Our target is a Burkholderia protein containing an L,D-transpeptidase catalytic domain. The site is a patch of strands and neighbouring loops, where a methionine and several aromatic side chains lie among arginines. Our binder is an antibody Fv.

Here is the target: MSSGARRNQQVGGKKSSAAKRIVVDLSNQRVEAFEGAARVFRFDCVTGDSEHPTDRGAFRIMQKYPTYRSRAYDVQMDYAMFFTGDGKALHQYHGPMPLSLVRMARNTVSDWFGSHGCVRLAEADAKRLYDWAPMGTVVQVS

And here is the starting design: VH: QVQLVQSGAEVKKPGASVKVSCKAFGYTFTDYWMHWVRQAPGQGLEWVGWIFPPDGTTRYAQKFQGRVTMTRDTSISTAYMELSRLRSDDTAVYYCARSPITNIEKTDSWGQGTMVTVSS VL: DIQMTQSPSSVSASVGDRVTIACQASQYVQDFLNWYQQRPGKAPQLLIYAASNLESGVPSRFSGSGSGTDFTLTINSLQPEDFATYYCQQQDFYSSTFGGGTKLEIK

This is the structural model for those sequences.
Amino acid sequence: MSSGARRNQQVGGKKSSAAKRIVVDLSNQRVEAFEGAARVFRFDCVTGDSEHPTDRGAFRIMQKYPTYRSRAYDVQMDYAMFFTGDGKALHQYHGPMPLSLVRMARNTVSDWFGSHGCVRLAEADAKRLYDWAPMGTVVQVS
Amino acid sequence: QVQLVQSGAEVKKPGASVKVSCKAFGYTFTDYWMHWVRQAPGQGLEWVGWIFPPDGTTRYAQKFQGRVTMTRDTSISTAYMELSRLRSDDTAVYYCARSPITNIEKTDSWGQGTMVTVSS
Amino acid sequence: DIQMTQSPSSVSASVGDRVTIACQASQYVQDFLNWYQQRPGKAPQLLIYAASNLESGVPSRFSGSGSGTDFTLTINSLQPEDFATYYCQQQDFYSSTFGGGTKLEIK
């Protein structure tokens, strides 16, 4: 599918495959990737908290960066896949605590690991999703 | 040949609105971001915002938030920028410019510009 | 907000000279930095993208370097058509900011 060229993208040919979509399940804190009806990935994630929620709805990946530094929070966002106009993305979690602990604490220790509405994934999962998802991939958040 | 053709010059009074159009030729309209950038006479360039043509998502520079609306009509490959509550310091040439959908930072083609003059 | 500080604001030079224009970002911008040429009465034209990549059709006498906050455009062996105004620009998903411009005039 896609490879890791900087600012790459592109699909090689670019079409004629089962439709790709990403489903973010806010209740279960999971990201699932589909090719048509087939689920090809299921990853644990941490989404926004009650103060900075991750928006529900249907979106598309609008921009991808293999590396990106958030200037507002001085936080590294690797394998970033932006899907909202106000800058929410799926990306690698870089915090000092294991993602599993952050998932347990997400609504009880809100701004401590504040994602500001982003969907955070473990490094290997973020890279797999990034390499798999071309620009324009549907992101359904429910 | 890639070409972005903008609507003609406008003269407006303070408090009015203006809507500038940008029609795309020679490429697939939904494969490129559309930016709007303005330049006051004798001044530098100032980014106004972008629109994502596949679904119409927008982002505006904070300075224009609440006064600018960007839209598009994919059936005629045309982007629009409307600026309301005009002031004399909105007098500028307004450009549309595109970036590949895969690389928003690479702005590779510009429209010819639309002069908007705001005077009493 | 990112500020882009461009220097000098103007340069007088002769055909054949080498000119260097600097651009400094107020915050880290990686390599998301473009350079443009603008002739009077015309739209800007892209010269360099991603700090150092030459746009197709741009002469090799133009080059860009830098990353992070400090960037340079170099024009080797100026030609008559190079007398114009030059802008740097940071641009990413969140925002876009231009430098104030450098007017390159014939001496």

The binding effects we discuss may be plausible, but structures and outcomes alike are computed, not measured. Numbering runs sequentially along each chain. Antibody residues are marked heavy or light, and the rest belong to the target. Each design mutates the best one so far, which we call the baseline.

## Design 1

We begin with heavy Asp55 to Thr, heavy Thr102 to Asp and light Tyr94 to Leu. The first position, in CDR-H2, has no stable contact. The second, in CDR-H3, grazes target Arg7, Gln63 and Met135. The CDR-L3 tyrosine rests against Tyr68, Phe82 and Gly87, hydrogen bonding to that glycine's backbone.

The predicted interface is likely better than the starting one, so all three mutations carry forward. Heavy Thr55 brushes Arg60, and heavy Asp102 settles against Met135. Light Leu94 gives up the hydrogen bond but keeps both aromatic partners, suggesting that hydrophobic packing suffices there. Next door, light Phe93 trades Gly85 and Gly87 for packing against Tyr65. We cannot credit any single mutation.

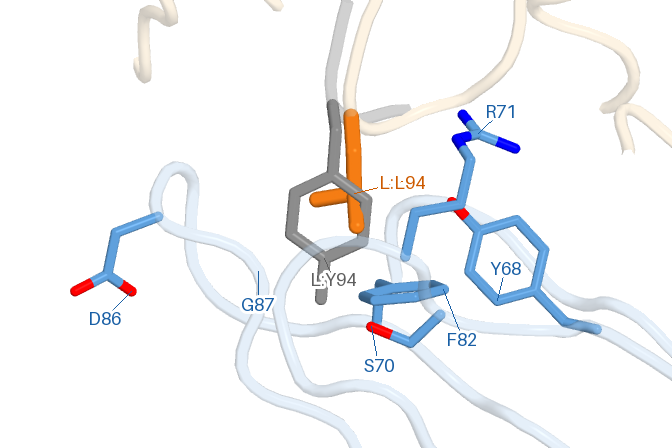
Light Tyr94 (gray) to Leu (orange), with target residues including Tyr68, Phe82 and Gly87 in blue. Each close-up shows one of several predicted models, with close polar atoms joined by dashes; a bond that most other predictions lack is treated as absent in the text.

## Design 2

Now take light Phe93 to Ile. This CDR-L3 ring lies against target Met62, Gln63, Tyr65 and Phe82, while its backbone hydrogen bonds to Tyr65.

In predicted binding, the variant underperforms the baseline. Isoleucine keeps the backbone bond, though here it stops packing against Tyr65, and heavy Trp50 picks up Met62. A broad, flat ring probably fills this space better than a smaller, branched side chain.

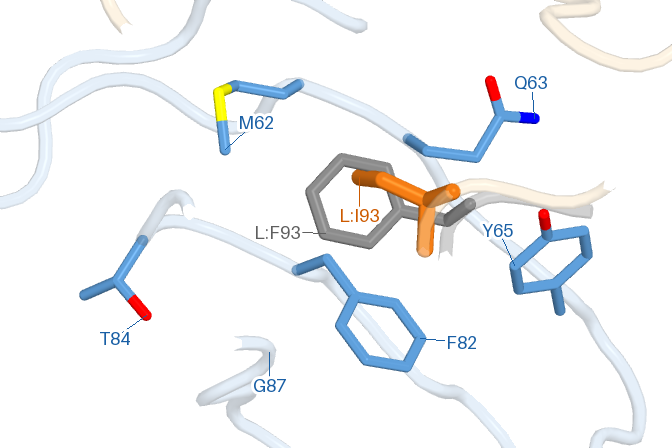
Light Phe93 to Ile, among target Met62, Gln63, Tyr65 and Phe82.

## Design 3

Next come heavy Asp31 to Ser, heavy Thr57 to Asn and light Phe32 to Tyr. The CDR-H1 aspartate has no lasting contact, the CDR-H2 threonine touches target Met62, and the CDR-L1 phenylalanine meets Tyr65 and Tyr68.

The modelled complex binds far less tightly than the baseline. Contacts at the heavy positions are unchanged, but light Tyr32 loses Tyr68. Its added hydroxyl may be hard to accommodate, although the other mutations could share the blame.

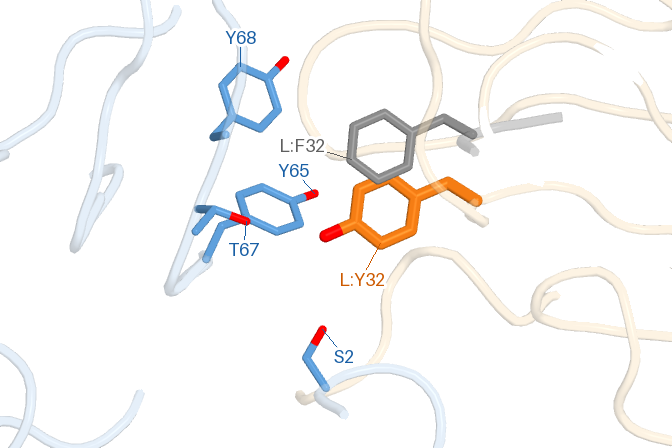
Light Phe32 to Tyr, beside target Tyr65, Thr67 and Tyr68.

## Design 4

Here we have heavy Ile101 to Leu, heavy Glu105 to Tyr and light Phe32 to Leu. In CDR-H3, the isoleucine skims target Met62, Gln63 and Met135, while the glutamate packs against Tyr65 and hydrogen bonds to it. The phenylalanine spans Tyr65 and Tyr68.

With these mutations, predicted binding weakens. Heavy Leu101 stays at the margin, and heavy Tyr105 keeps only the hydrogen bond. Light Leu32 loses Tyr68, as does light Leu94, which gains Gly87. Thinner packing around the two target tyrosines is a plausible cause.

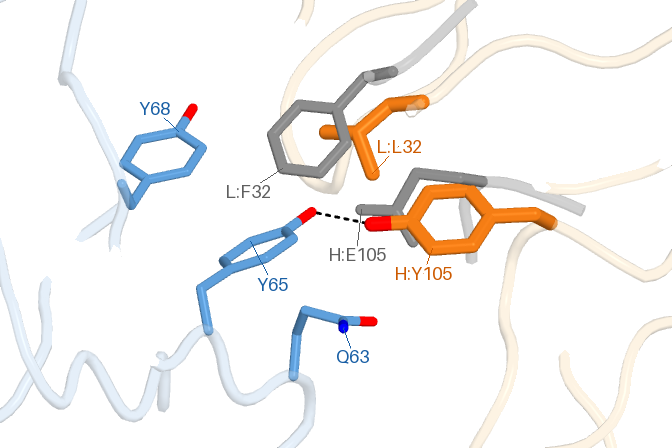
Heavy Glu105 to Tyr and light Phe32 to Leu, with target Gln63, Tyr65 and Tyr68.

## Design 5

Consider heavy Phe52 to Tyr with light Gln30 to Asn. The CDR-H2 phenylalanine sits against target Met62, and the CDR-L1 glutamine hydrogen bonds to the backbones of Thr67 and Arg69.

On evaluation, this design is predicted to bind about as strongly as the baseline, which stays in place. Heavy Tyr52 retains Met62. Light Asn30 now touches Gly4 and Ala5 instead, bonding to the latter's backbone, while light Phe32 exchanges Tyr68 for Ala5 and Arg6. New contacts near the target's N-terminus may offset the lost ones.

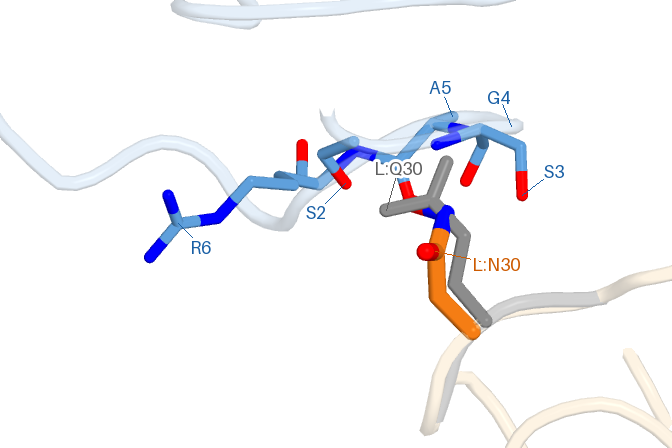
Light Gln30 to Asn near target Gly4, Ala5 and Arg6, with the old binder laid onto the new pose.

## Design 6

This time heavy Phe52 to Tyr accompanies heavy Ile101 to Met. Recall that the ring contacts target Met62, while the isoleucine only skims Met62, Gln63 and Met135.

Once both are made, the binder is expected to grip more tightly, and it becomes our baseline. Both residues keep the same partners, so the contacts explain neither the gain nor which mutation supplies it.

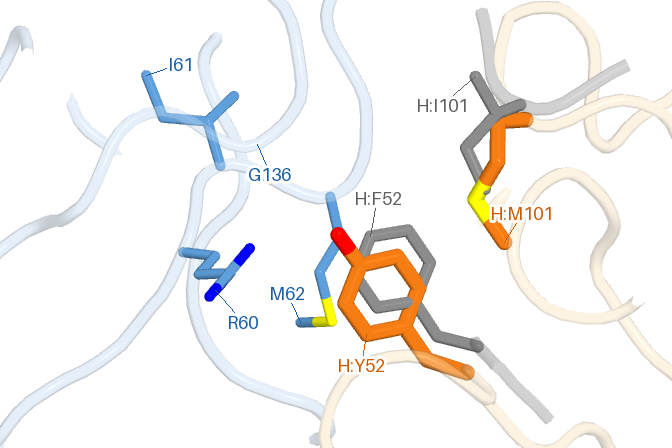
Heavy Phe52 to Tyr and heavy Ile101 to Met, with target Arg60, Ile61, Met62 and Gly136.

## Design 7

We turn to heavy Tyr52 to Met and light Ala50 to Asn. The tyrosine leans on target Met62, while the CDR-L2 alanine has no regular partner.

The predicted interface is likely worse than the baseline's. Heavy Met52 still reaches Met62, and light Asn50 finds no partner. Perhaps a rigid ring supports the target's methionine better than a flexible chain, but neither mutation is tested alone.

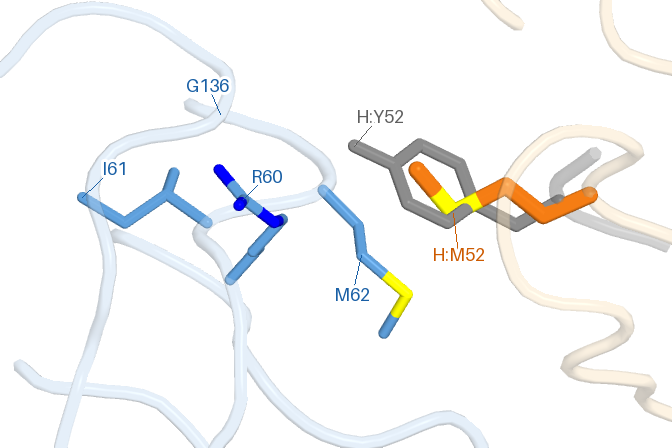
Heavy Tyr52 to Met, beside target Arg60 and Met62.

## Design 8

What about heavy Trp50 to Asn? This CDR-H2 tryptophan makes only glancing contact with target Met62 and Gly85.

The variant's computed binding falls short of the baseline's. Asparagine has no steady contact with the target. The large indole may matter for those faint contacts, or because it braces neighbouring antibody residues.

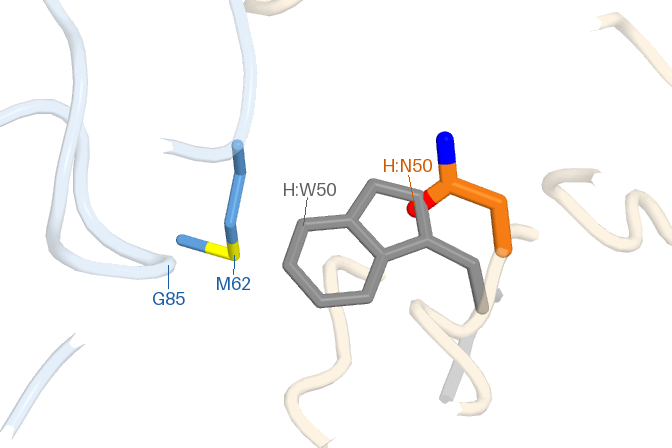
Heavy Trp50 to Asn, with target Met62 and Gly85.

## Design 9

Now we look at light Gln91 to His, a CDR-L3 position without any stable target contact.

The complex is predicted to bind more tightly than the baseline, so the histidine carries forward. It makes no stable contact either. An effect on loop shape is conceivable, but the contacts leave this result unexplained.

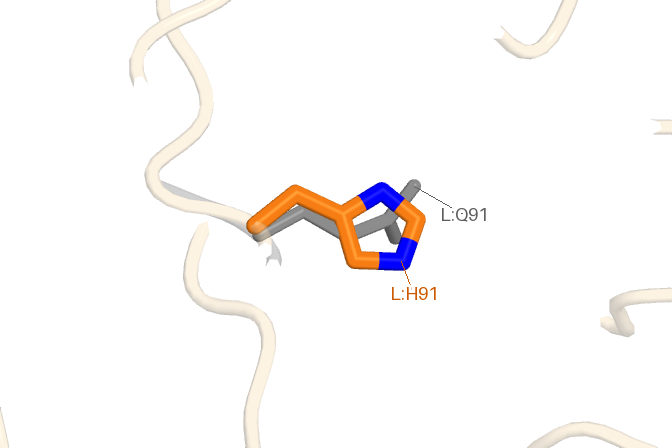
Light Gln91 to His, with no target residue close enough to draw.

## Design 10

The mutation here is light Asp31 to Ser. This CDR-L1 aspartate forms a salt bridge with target Arg7.

With serine, predicted binding holds about steady, and we keep the existing baseline. The bridge disappears and nothing replaces it. Such a charge pair may earn little more than it costs to draw its partners away from water.

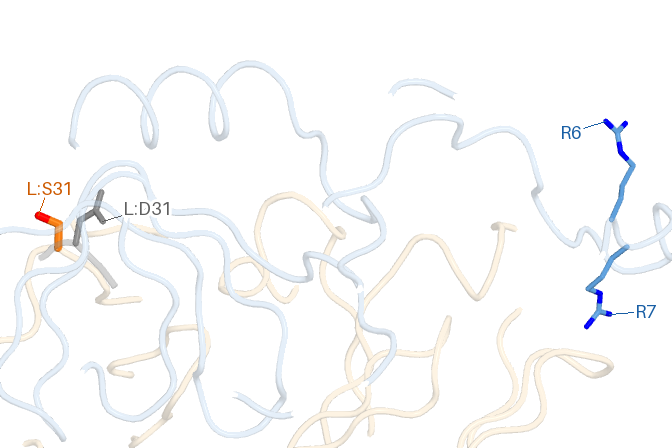
Light Asp31 to Ser, near target Arg6 and Arg7.

## Design 11

Next we pair heavy Thr55 to Pro with light Phe93 to Ile. The threonine now rests against target Arg60, and the phenylalanine against Met62, Gln63, Tyr65 and Phe82.

When evaluated, this design is predicted to bind far more weakly than the baseline. Heavy Pro55 loses Arg60. Light Ile93 keeps all the ring's partners this time, so any cost there probably lies in the quality of fit. The drop exceeds that seen earlier with isoleucine alone, hinting that proline adds harm, perhaps by constraining CDR-H2.

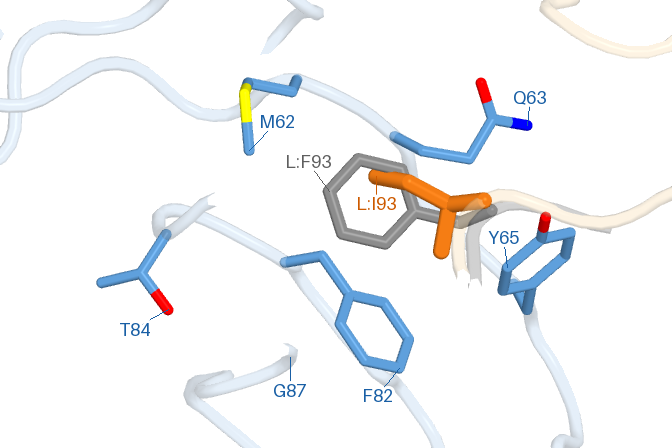
Light Phe93 to Ile, with target Met62, Gln63, Tyr65 and Phe82.

## Design 12

Take light Asp92 to Pro. This CDR-L3 aspartate packs against target Tyr68, hydrogen bonds to it, and forms a salt bridge with Arg71.

Once proline is in, the binder is expected to grip far more loosely than the baseline. Those contacts vanish and the pose shifts. Light Phe93 loses Met62 and its backbone bond to Tyr65, and light Gln27 loses Arg71. New contacts from light Gln90 to Arg71 and light Leu94 to Gly87 do not compensate. Both the missing carboxylate and proline's restricted backbone probably contribute.

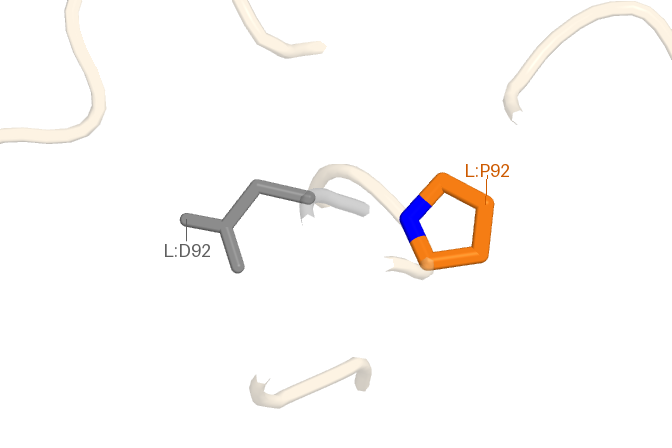
Light Asp92 to Pro, with the old binder laid onto the new pose and no target residue near enough to draw.

## Design 13

Now come heavy Asn103 to Asp and light Phe32 to Gln. The CDR-H3 asparagine brushes target Gln63, and the phenylalanine currently touches Arg7, Tyr65 and Tyr68.

The modelled interface is likely far worse than the baseline's. Heavy Asp103 has no lasting contact, and light Gln32 merely grazes Tyr65 and Arg71. The pose moves, and light Gln30 loses its bonds to the target backbone. A polar amide seems a poor substitute for the ring, though the added charge may also matter.

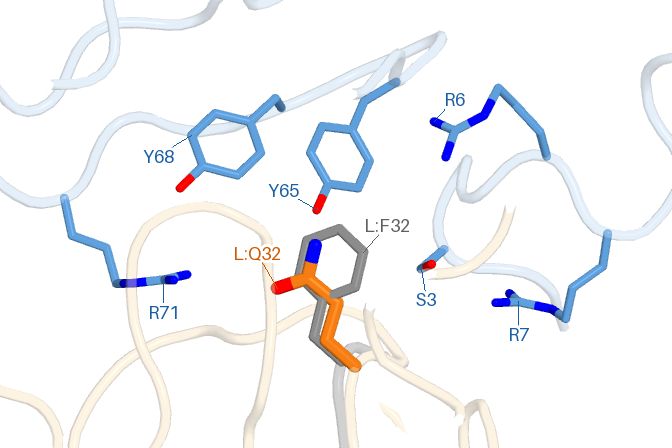
Light Phe32 to Gln, among target Arg7, Tyr65, Tyr68 and Arg71.

## Design 14

Here we combine heavy Asp31 to Arg, heavy Trp50 to Phe and light Phe32 to Leu. The aspartate has no regular partner, the tryptophan skims target Met62 and Gly85, and light Phe32 meets Arg7, Tyr65 and Tyr68.

The variant's predicted binding underperforms the baseline by a wide margin. Neither mutated heavy residue holds a contact, although heavy Asp102 gains packing against Met135. Light Leu32 keeps only Tyr65. Shrinking two aromatic side chains may explain the loss, but we cannot separate the three mutations.

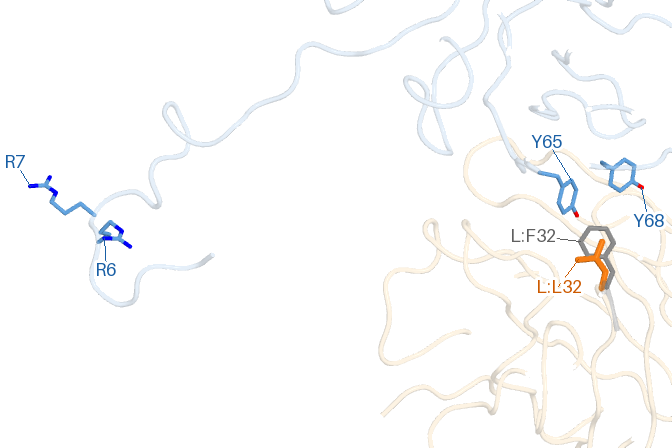
Light Phe32 to Leu, beside target Arg7, Tyr65 and Tyr68.

## What this target wants

The best overall is design 9, predicted to bind far better than the start, with a confidently modelled interface. It carries heavy Phe52 to Tyr, heavy Asp55 to Thr, heavy Ile101 to Met, heavy Thr102 to Asp, light Gln91 to His and light Tyr94 to Leu.

Here is its sequence: VH: QVQLVQSGAEVKKPGASVKVSCKAFGYTFTDYWMHWVRQAPGQGLEWVGWIYPPTGTTRYAQKFQGRVTMTRDTSISTAYMELSRLRSDDTAVYYCARSPMDNIEKTDSWGQGTMVTVSS VL: DIQMTQSPSSVSASVGDRVTIACQASQYVQDFLNWYQQRPGKAPQLLIYAASNLESGVPSRFSGSGSGTDFTLTINSLQPEDFATYYCQQHDFLSSTFGGGTKLEIK

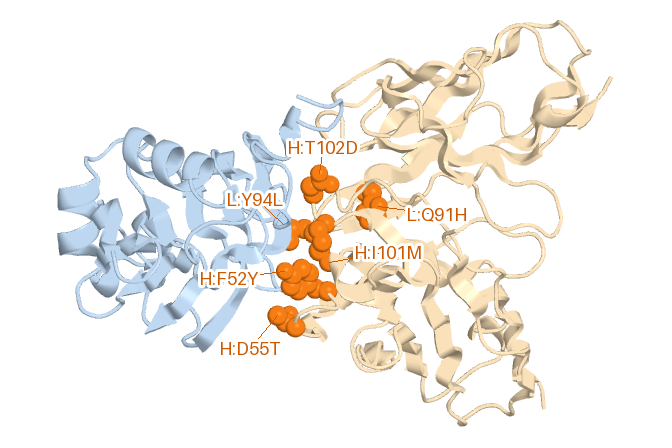
The final complex, with the target pale blue, the binder pale orange and the mutated side chains as orange spheres.

The predictions favor a light chain that covers target Tyr65, Tyr68 and Phe82 with hydrophobic side chains: phenylalanine at light 32 and 93, with leucine accepted at light 94. Every design replacing light Phe32 fares worse, though always alongside other mutations. They also favor light Asp92 facing Tyr68 and Arg71, whereas the salt bridge from light Asp31 appears dispensable. Histidine at light 91 helps without a steady contact.

On the heavy chain, the favored design surrounds target Met62 with heavy Trp33, heavy Thr57 and an aromatic ring at heavy 52, keeping heavy Trp50 nearby and heavy Thr55 against Arg60. The predictions argue against shrinking the aromatic side chains at heavy 50 and light 93, and probably at heavy 52 and light 32. They also argue against proline at light 92 and, less certainly, at heavy 55.